# Reshaping a Minibinder Against a CinA Family Protein from Chloroflexota

## The two chains

The target was a CinA family protein from Chloroflexota, possibly one domain of it: MEEPLEVVLGRLLRERGLTLAVAESCTGGLIGHRITDVPGSSAYYVGSVTAYAYEAKEILLGVRHNTLYEHGAVSRETALEMARGIRRVLRADLGLAVTGIAGPGGGTEEKPVGLVYIALSAPEGEWVERHVWEGGRQANKAASAEAALDLVRRYLEGKTASGGLAGPGPSGWGEGESRRQL

The starting parent was a 66-residue minibinder: RRRRLEMGNGAEAILEEREDGTLILHVEAERPFTAEEWAELFRIADELEAEYGAVVKIWIQWDRRR

Backbone model:
């Protein structure tokens, strides 16, 4: 039986001594809900903001007005600013953000229903992922939460206990190298 | 499969195509990117998505002491 990602994530955050803060939009608090289901999560989870409206993203997370009105709330630019914003506001090591269109409405030809951006801001780098889910509203929210937690998990698995960093992707990308032994 | 790309600031980006069709654009930087540098990277990602018909994930790493 596979452990839920939030359990794996909590173990890794404790082992690395890192804290996490989360900015949610389309997921409505589902990420924070899943994290807090793990007993003892207060040791590494600082908190979350659910910033649904444009104004909430500006006020709570410092997302720039021009970013929202030039690129929209569902964009790589906005997701990255949300991740940076929550990391800064809550003084966490890691800032995770999700913004997107869960449906059934709200999509356009350019930004279809199911379009979700996930961003992670860390001291060593930043990551932005684009996803287009094909489920209904609740399934898209769940998939978004899972993918967001998975991004953090991949980041943590790339980070060695001795302080080396490989990022969320494979260690030594393009060169075929394995992870350092601990 | 890897493909090397050069950015306007001289940084090199490596596009990794995984077996499942996932595209990852890796960047090694000396410092965090400016808004203009990120805008160029996002434009490159859009062009690659159009070329490959697949989503692109962007992963940037830099020196944490900045």
């Amino acid at each position: 039986m596979e452990e839920p990602l939030e359990v794996v994530l909590g173990r890794l955050l404790r082992e690395r001594g890192l804290t996490l803060a989360v900015a949610e939009s389309c997921t409505g608090g589902l990420i924070g809900h899943r994290i807090t289901d793990v007993p003892g999560s207060s040791a590494y989870y600082v908190g979350s903001v659910t910033a649904y409206a444009y104004e909430a993203k500006e006020i709570l997370l410092g997302v720039r007005h021009n970013t929202l009105y030039e690129h929209g709330a569902v964009s790589r630019e906005t997701a990255l600013e949300m991740a940076r914003g929550i990391r800064r506001v809550l003084r966490a090591d890691l800032g995770l953000a999700v913004t997107g269109i869960a449906g059934p409405g709200g999509g356009t030809e350019e930004k279809p229903v199911g379009l979700v951006y996930i961003a992670l801001s860390a001291p060593e780098g930043e990551w932005v992922e684009r996803h287009v889910w094909e489920g209904g509203r609740q399934a898209n929210k769940a998939a978004s939460a899972e993918a967001a937690l998975d991004l953090v998990r991949r980041y943590l698995e790339g980070k060695t206990a001795s302080g080396g960093l490989a990022g969320p992707g494979p260690s030594g990308w393009g060169e075929g190298e394995s992870r350092r032994q601990l | 499969r890897r493909r090397r790309l050069e950015m306007g600031n001289g940084a090199e980006a490596i596009l990794e195509e995984r077996e499942d069709g996932t595209l990852i654009l890796h960047v090694e930087a000396e410092r965090p990117f400016t808004a203009e540098e990120w805008a160029e990277l996002f434009r490159i990602a859009d062009e690659l998505e159009a070329e490959y018909g697949a989503v692109v994930k962007i992963w940037i790493q830099w020196d944490r002491r900045r």

No binding was measured here; every structure, and every outcome read from one, was computed.

The modelled site on the target centered on a strand running from Ala122 to Val132. Beside it lay helix residues Arg76, Glu77, Leu80 and Arg84, and a loop carrying Trp173. The binder's strand 4 paired with the target strand through backbone hydrogen bonds from Ile58, Ile60 and Trp62. Its helix 1 placed Trp38 and Phe42 on the target helix, with Asp46 and Glu49 facing target arginines. Ile14 and His26 covered the target's Trp173.

## Strand 2, beside the target's Trp173

The first mutation was E16P, in the binder's strand 2. Affinity class for E16P: compromised, by prediction, so the parent stayed. Glu16 had made no steady contact with the target, while Pro16 rested against the target's Trp173. The added contact did not help, perhaps because proline lacks the backbone N–H that a strand can use for pairing.

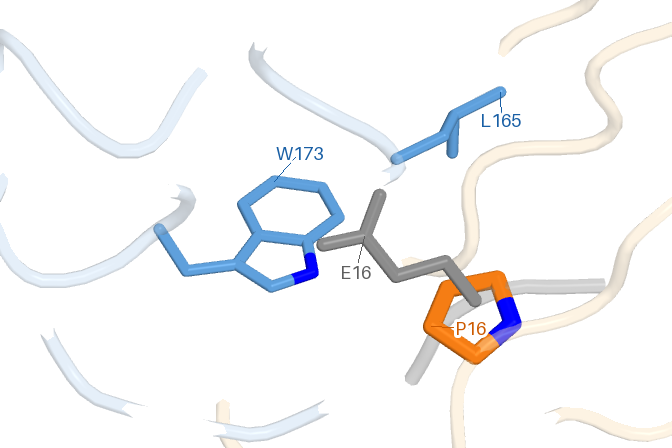
E16P, with the old side chain in gray, the new one in orange, and the target's Leu165 and Trp173 in blue. Dashes in these pictures mark polar contacts in a single prediction; the description keeps to bonds found in a majority of the models.

## Helix 1 and strand 4

The next mutant carried E49I, in helix 1. Our calculations indicated that E49I disfavored complex formation with the target, and the parent was kept. Glu49 had formed salt bridges with the target's Arg76 and Arg130. Ile49 touched only Arg130, and the binder's Val55 lost its own contact there. The likely reason is that a neutral side chain cannot pair with two positive charges.

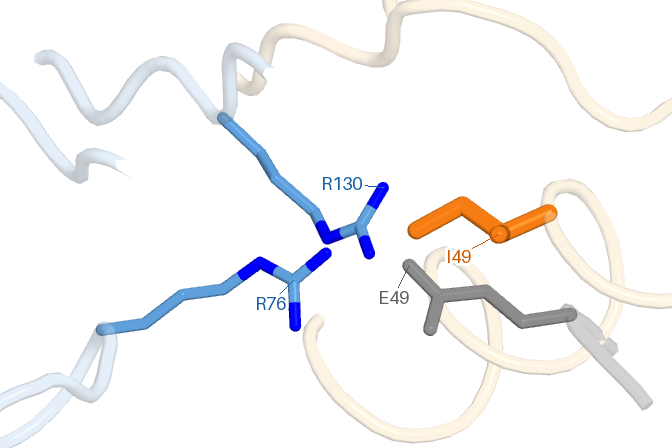
E49I beside the target's Arg76 and Arg130.

A triple mutant combined R2K in strand 1, F42W in helix 1 and W59F in strand 4. Predicted verdict for this variant: a severely impaired binder, and it was dropped. Arg2 had only grazed the target's Gly174 and Glu175, and Lys2 held nothing steadily. Trp42 kept Phe42's contacts with Arg76 and Glu77, adding Val128 and a hydrogen bond to Glu77. Phe59 still covered Trp127 and Pro168, as Trp59 had. The binder shifted on the target, but these contacts do not explain so large a loss, nor which mutation caused it.

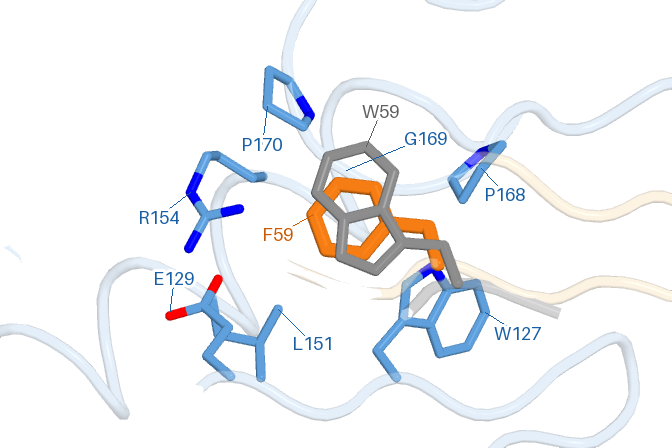
W59F among the target's Trp127, Glu129, Leu151, Arg154, Pro168, Gly169 and Pro170.

Q61R changed a strand 4 residue. The Q61R variant looked, in prediction, like neither a better nor a worse binder than the parent, which was retained. Gln61 had made only light contacts, among them Glu124, Gly125 and Trp127 of the target, and Arg61 touched much the same surface just as lightly. That similarity may be why little changed.

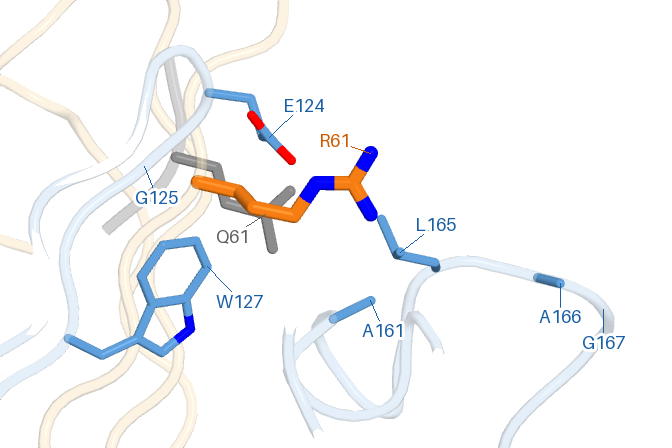
Q61R near the target's Glu124, Gly125, Trp127, Ala161, Leu165, Ala166 and Gly167.

Three helix 1 mutations then came together: A45V, D46N and E49K. Introduced into this binder, they were a large predicted setback for binding, and the parent stood. Ala45 had brushed the target's Arg76, Asp46 had bridged to Arg76, and Glu49 had bridged to Arg76 and Arg130. The mutant could not be placed reliably, so its new contacts cannot be read. Replacing two acids with a neutral and a positive side chain beside arginines plausibly contributed, though the shares cannot be separated.

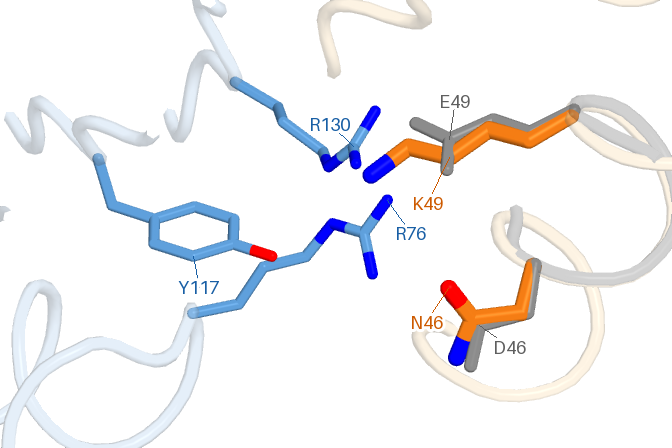
E49K and D46N, with the target's Arg76, Tyr117 and Arg130.

Another triple mutant joined R2H in strand 1, W38R in helix 1 and Q61M in strand 4. With these applied, binding to the target was presumably maintained at about the same level, and the parent was not replaced. Trp38 had covered the target's Leu80, Glu126 and Val128; Arg38 instead sat near the target's Arg64 and Arg84, like charge beside like. Meanwhile His2 reached Trp173, and Met61 lay against Glu124, Trp127 and Leu165. Phe42 also gained Leu80, and Ile58 gained Val128. These gains may have offset the loss at position 38, but the mutations were not tested apart.

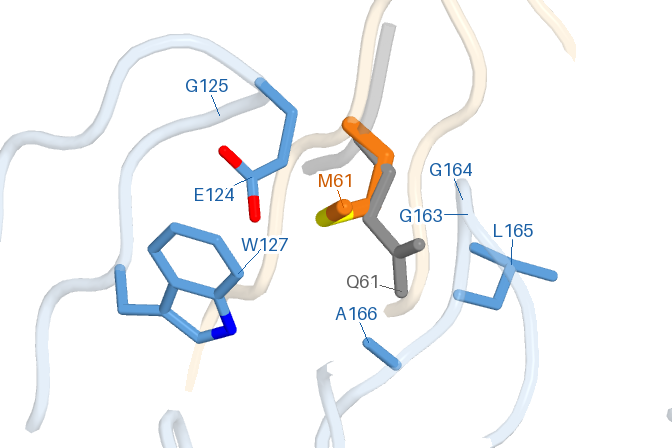
Q61M near the target's Glu124, Gly125, Trp127, Gly163, Gly164, Leu165 and Ala166.

## The C-terminal tail and the loop before strand 4

R64F altered the tail that follows strand 4. Predicted affinity class for R64F: compromised, leaving the parent in place. The binder's Arg64 had lain along the target's Pro123 and Glu124, whereas Phe64 only skimmed Pro123. Phe42, Ile58 and Trp59 each picked up a contact, while Trp38 lost Val128. Losing a positive charge beside the acidic Glu124 may have mattered.

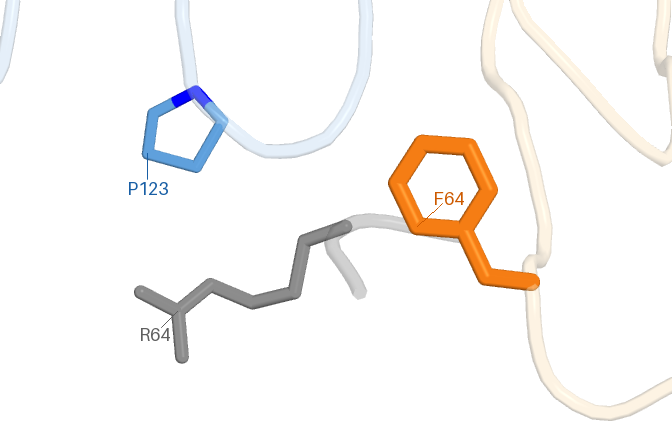
R64F beside the target's Pro123.

V55S fell in the loop leading into strand 4. Our calculations indicated that V55S favored complex formation with the target, and this mutant became the new parent. Val55 had packed against the target's Arg130. Ser55 kept that contact and added a hydrogen bond to the same arginine, a likely benefit of putting a small polar side chain beside a charged one.

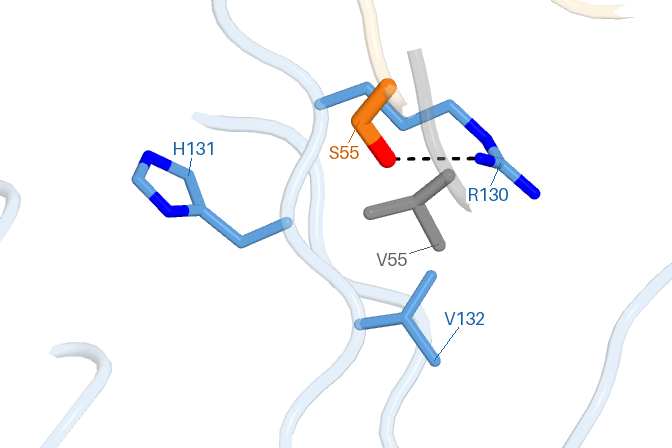
V55S with the target's Arg130, His131 and Val132.

## The strands and their edges

With Ser55 in the parent, R3M in strand 1, E19K in a loop and I60V in strand 4 were introduced together. Predicted verdict for the variant: an equivalent binder, so the Ser55 parent continued. Neither Arg3 nor Glu19 had held the target steadily. Met3 now touched the target's Arg180, as did Leu5, while Lys19 remained uninvolved. Val60 kept the backbone hydrogen bond to Glu126 but lost Ile60's side-chain packing there, and Phe42 gained Val128. The smaller residue at 60 may simply have been tolerated.

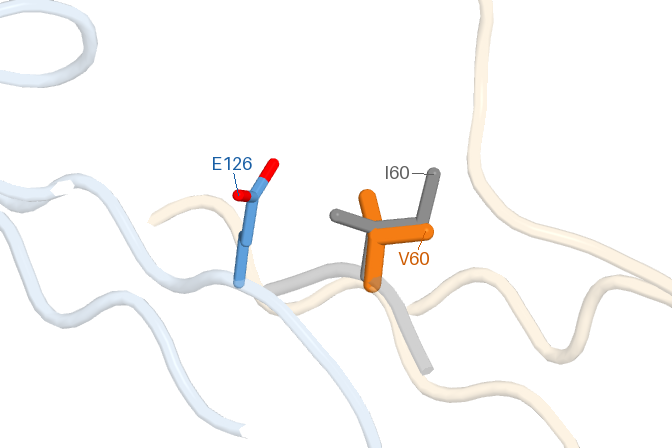
I60V beside the target's Glu126.

## Helix 1 opposite the arginines, and strand 2

E49D kept the negative charge on helix 1 but shortened its side chain. The E49D variant looked like a worse binder than the parent in the predictions, and was set aside. Like Glu49, Asp49 bridged to the target's Arg76 and Arg130, but the binder's pose shifted. Perhaps the shorter acid could reach both arginines only at a cost elsewhere.

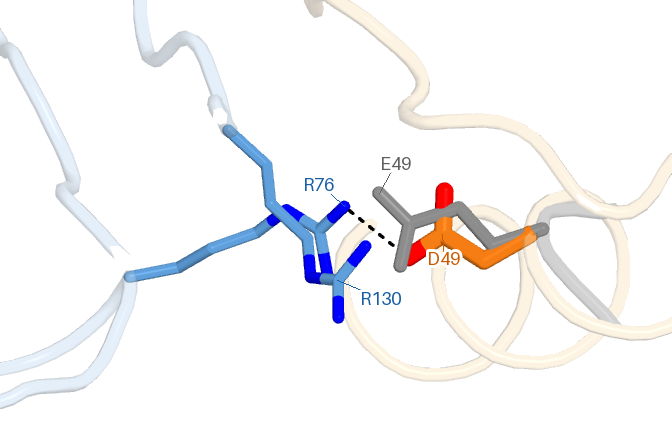
E49D with the target's Arg76 and Arg130.

E17V replaced an acid in strand 2. Introduced into this binder, E17V was a neutral change for predicted binding, and the parent remained. Neither Glu17 nor Val17 made a steady contact with the target, which fits the result. Val56 gained a backbone hydrogen bond with Arg130, without a visible predicted benefit.

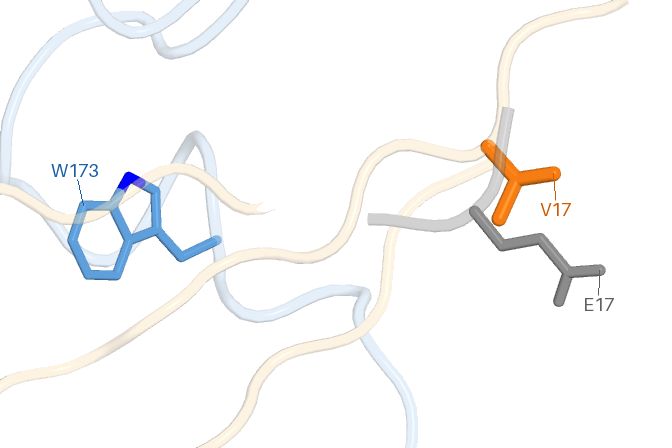
E17V, with the target's Trp173 shown.

E12Q in strand 2, E19D in a loop and E49S in helix 1 formed the next mutant. With all three applied, binding to the target was presumably reduced, and the parent held. Positions 12 and 19 lacked steady target contacts before and after. Ser49 lost both of Glu49's salt bridges, to Arg76 and Arg130. The pose moved, and Ser55, Trp59 and Ile60 each lost a contact. Loss of the charge at 49 is a reasonable suspect, though not an isolated one.

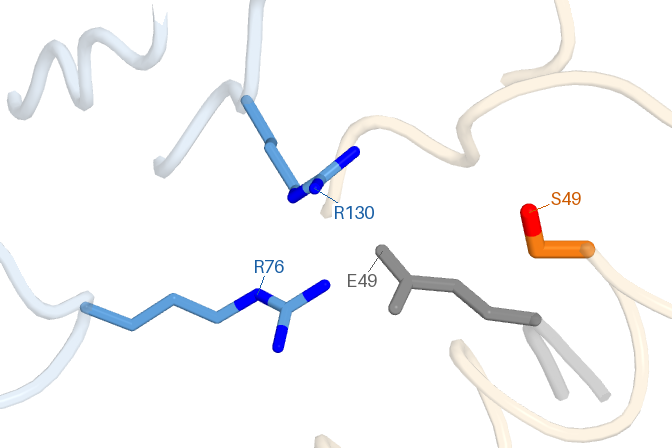
E49S beside the target's Arg76 and Arg130.

## Strand 1 and the target's C-terminal stretch

R4Y placed an aromatic ring in strand 1. Predicted affinity class for R4Y: unaltered, and the parent was kept. Arg4 had sat near the target's Arg179, an unfavorable pairing of like charges. Tyr4 removed it and lightly touched several residues, including Leu165, Pro168 and Trp173, while Leu5 gained Arg180. Such light contacts may have added little.

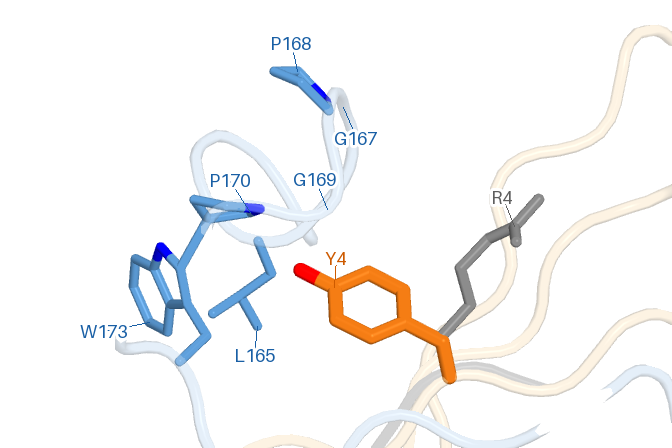
R4Y near the target's Leu165, Gly167, Pro168, Gly169, Pro170 and Trp173.

E6F in strand 1, E17D in strand 2 and W38F in helix 1 were combined next. Our calculations indicated that the trio was neutral toward complex formation with the target, so the parent did not change. Positions 6 and 17 stayed without steady contacts. Phe38 kept Leu80 but gave up Trp38's contacts with Glu126 and Val128, as expected of a smaller ring. His26 and Trp59 both gained Gly169, which may have compensated.

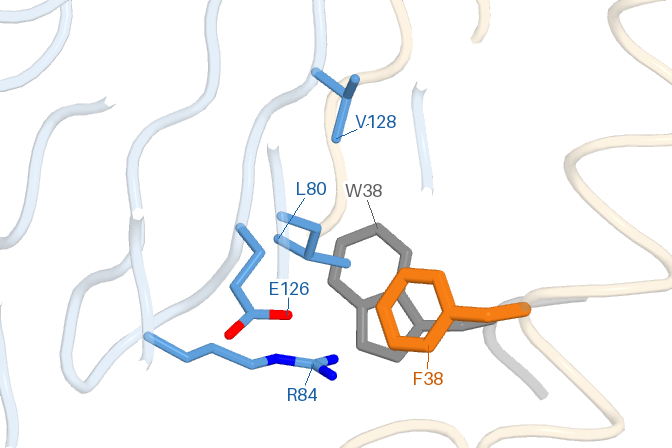
W38F with the target's Leu80, Arg84, Glu126 and Val128.

R3I returned to strand 1. Predicted verdict for the R3I variant: an equivalent binder, and the parent stayed. Arg3 had no steady contact, and Ile3 only grazed the target's Ser178. Nearby, Arg2 formed a salt bridge with Glu177, and Arg4 made backbone hydrogen bonds with Ser178 and Arg180. Why these gains brought no predicted improvement is not clear from the contacts.

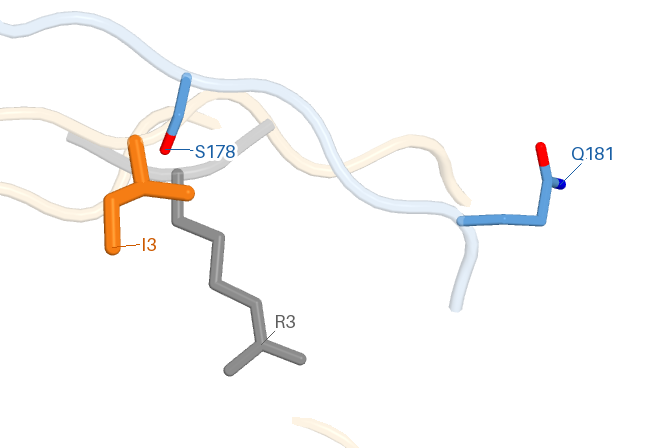
R3I near the target's Ser178 and Gln181.

## Strand 4 against the target strand

R1G in strand 1, E49D in helix 1 and W62Y in strand 4 came as a set. The triple variant looked like a far worse binder than the parent in prediction, and was rejected. Arg1 had brushed Glu177, and Gly1 did not. Asp49 kept both salt bridges. Tyr62 retained the backbone hydrogen bond with Glu124 and gained one to Glu126, but lost Trp62's side-chain hydrogen bond to the backbone of Pro123. The pose shifted, and Trp38 lost Val128. E49D had already looked harmful alone; the rest of the loss cannot be assigned.

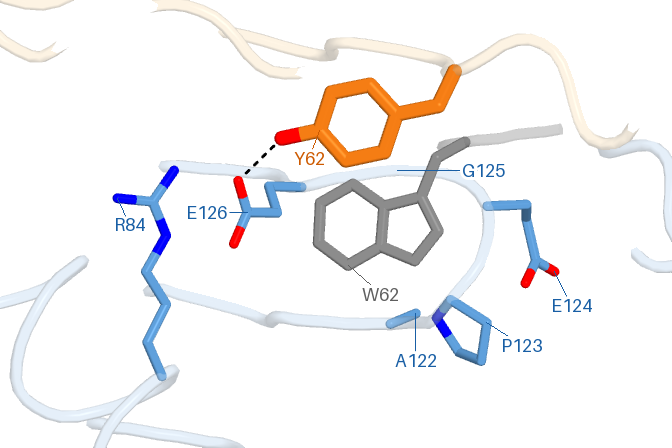
W62Y with the target's Arg84, Ala122, Pro123, Glu124, Gly125 and Glu126.

A35D in helix 1 was joined by I60A and Q61E in strand 4. Introduced into this binder, the set was an improvement for predicted binding, and it became the new parent. Ala35 had made no steady contact, whereas Asp35 bridged to the target's Arg64 and Arg84. Ala60 kept the backbone hydrogen bond with Glu126 but not the packing. Glu61 settled against Trp127, which Gln61 had no longer been touching. Phe42 gained Val128, and Val56 a backbone hydrogen bond with Arg130. Opposite charges at position 35 offer a plausible reason, but the three mutations were never separated.

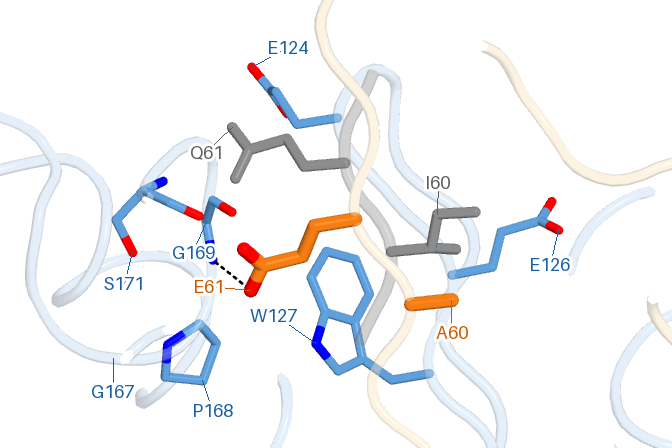
Q61E and I60A near the target's Glu124, Glu126, Trp127, Gly167, Pro168, Gly169 and Ser171.

## The finished design

The last parent was the best design overall, predicted to bind far better than the start. It carried A35D, V55S, I60A and Q61E: RRRRLEMGNGAEAILEEREDGTLILHVEAERPFTDEEWAELFRIADELEAEYGASVKIWAEWDRRR

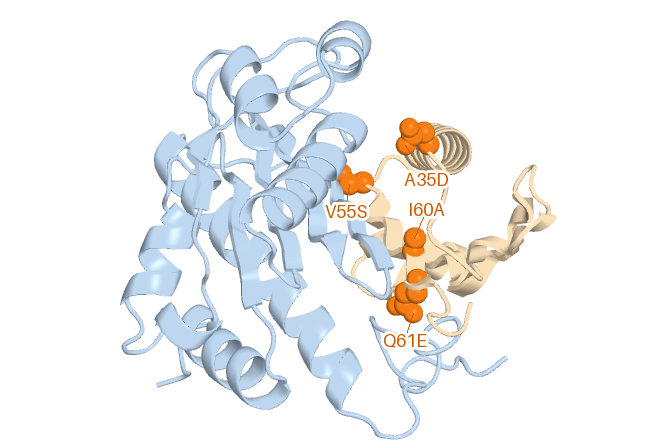
The whole final complex, with the target in pale blue, the binder in pale orange, and side chains that differ from the start as orange spheres.

## What this target wants from a binder

The predictions favored acids on helix 1 facing the target's arginines. Position 49 gave the clearest lesson: glutamate was preferred, since isoleucine and the shorter aspartate each did worse alone, and the sets containing serine or lysine also lost. Asp46 and Asp35 appeared to suit the same basic surface, but were tested only in company.

At position 55, a small polar side chain that could hydrogen-bond to Arg130 was favored over valine. At position 64, arginine was favored over phenylalanine beside Pro123 and Glu124. Strand 4 should keep its backbone pairing with the target strand; position 60 seemed to tolerate smaller side chains, and position 61 accepted varied ones. Trp62 is best kept, with the caution that its only replacement came alongside others.

Trp38 looked less critical than its contacts suggested, at least within mixed sets. Strand 1 changes at positions 3 and 4 brought new contacts but no predicted gain. The predictions advised against proline at position 16, and against giving up the negative charge, or the length, of Glu49.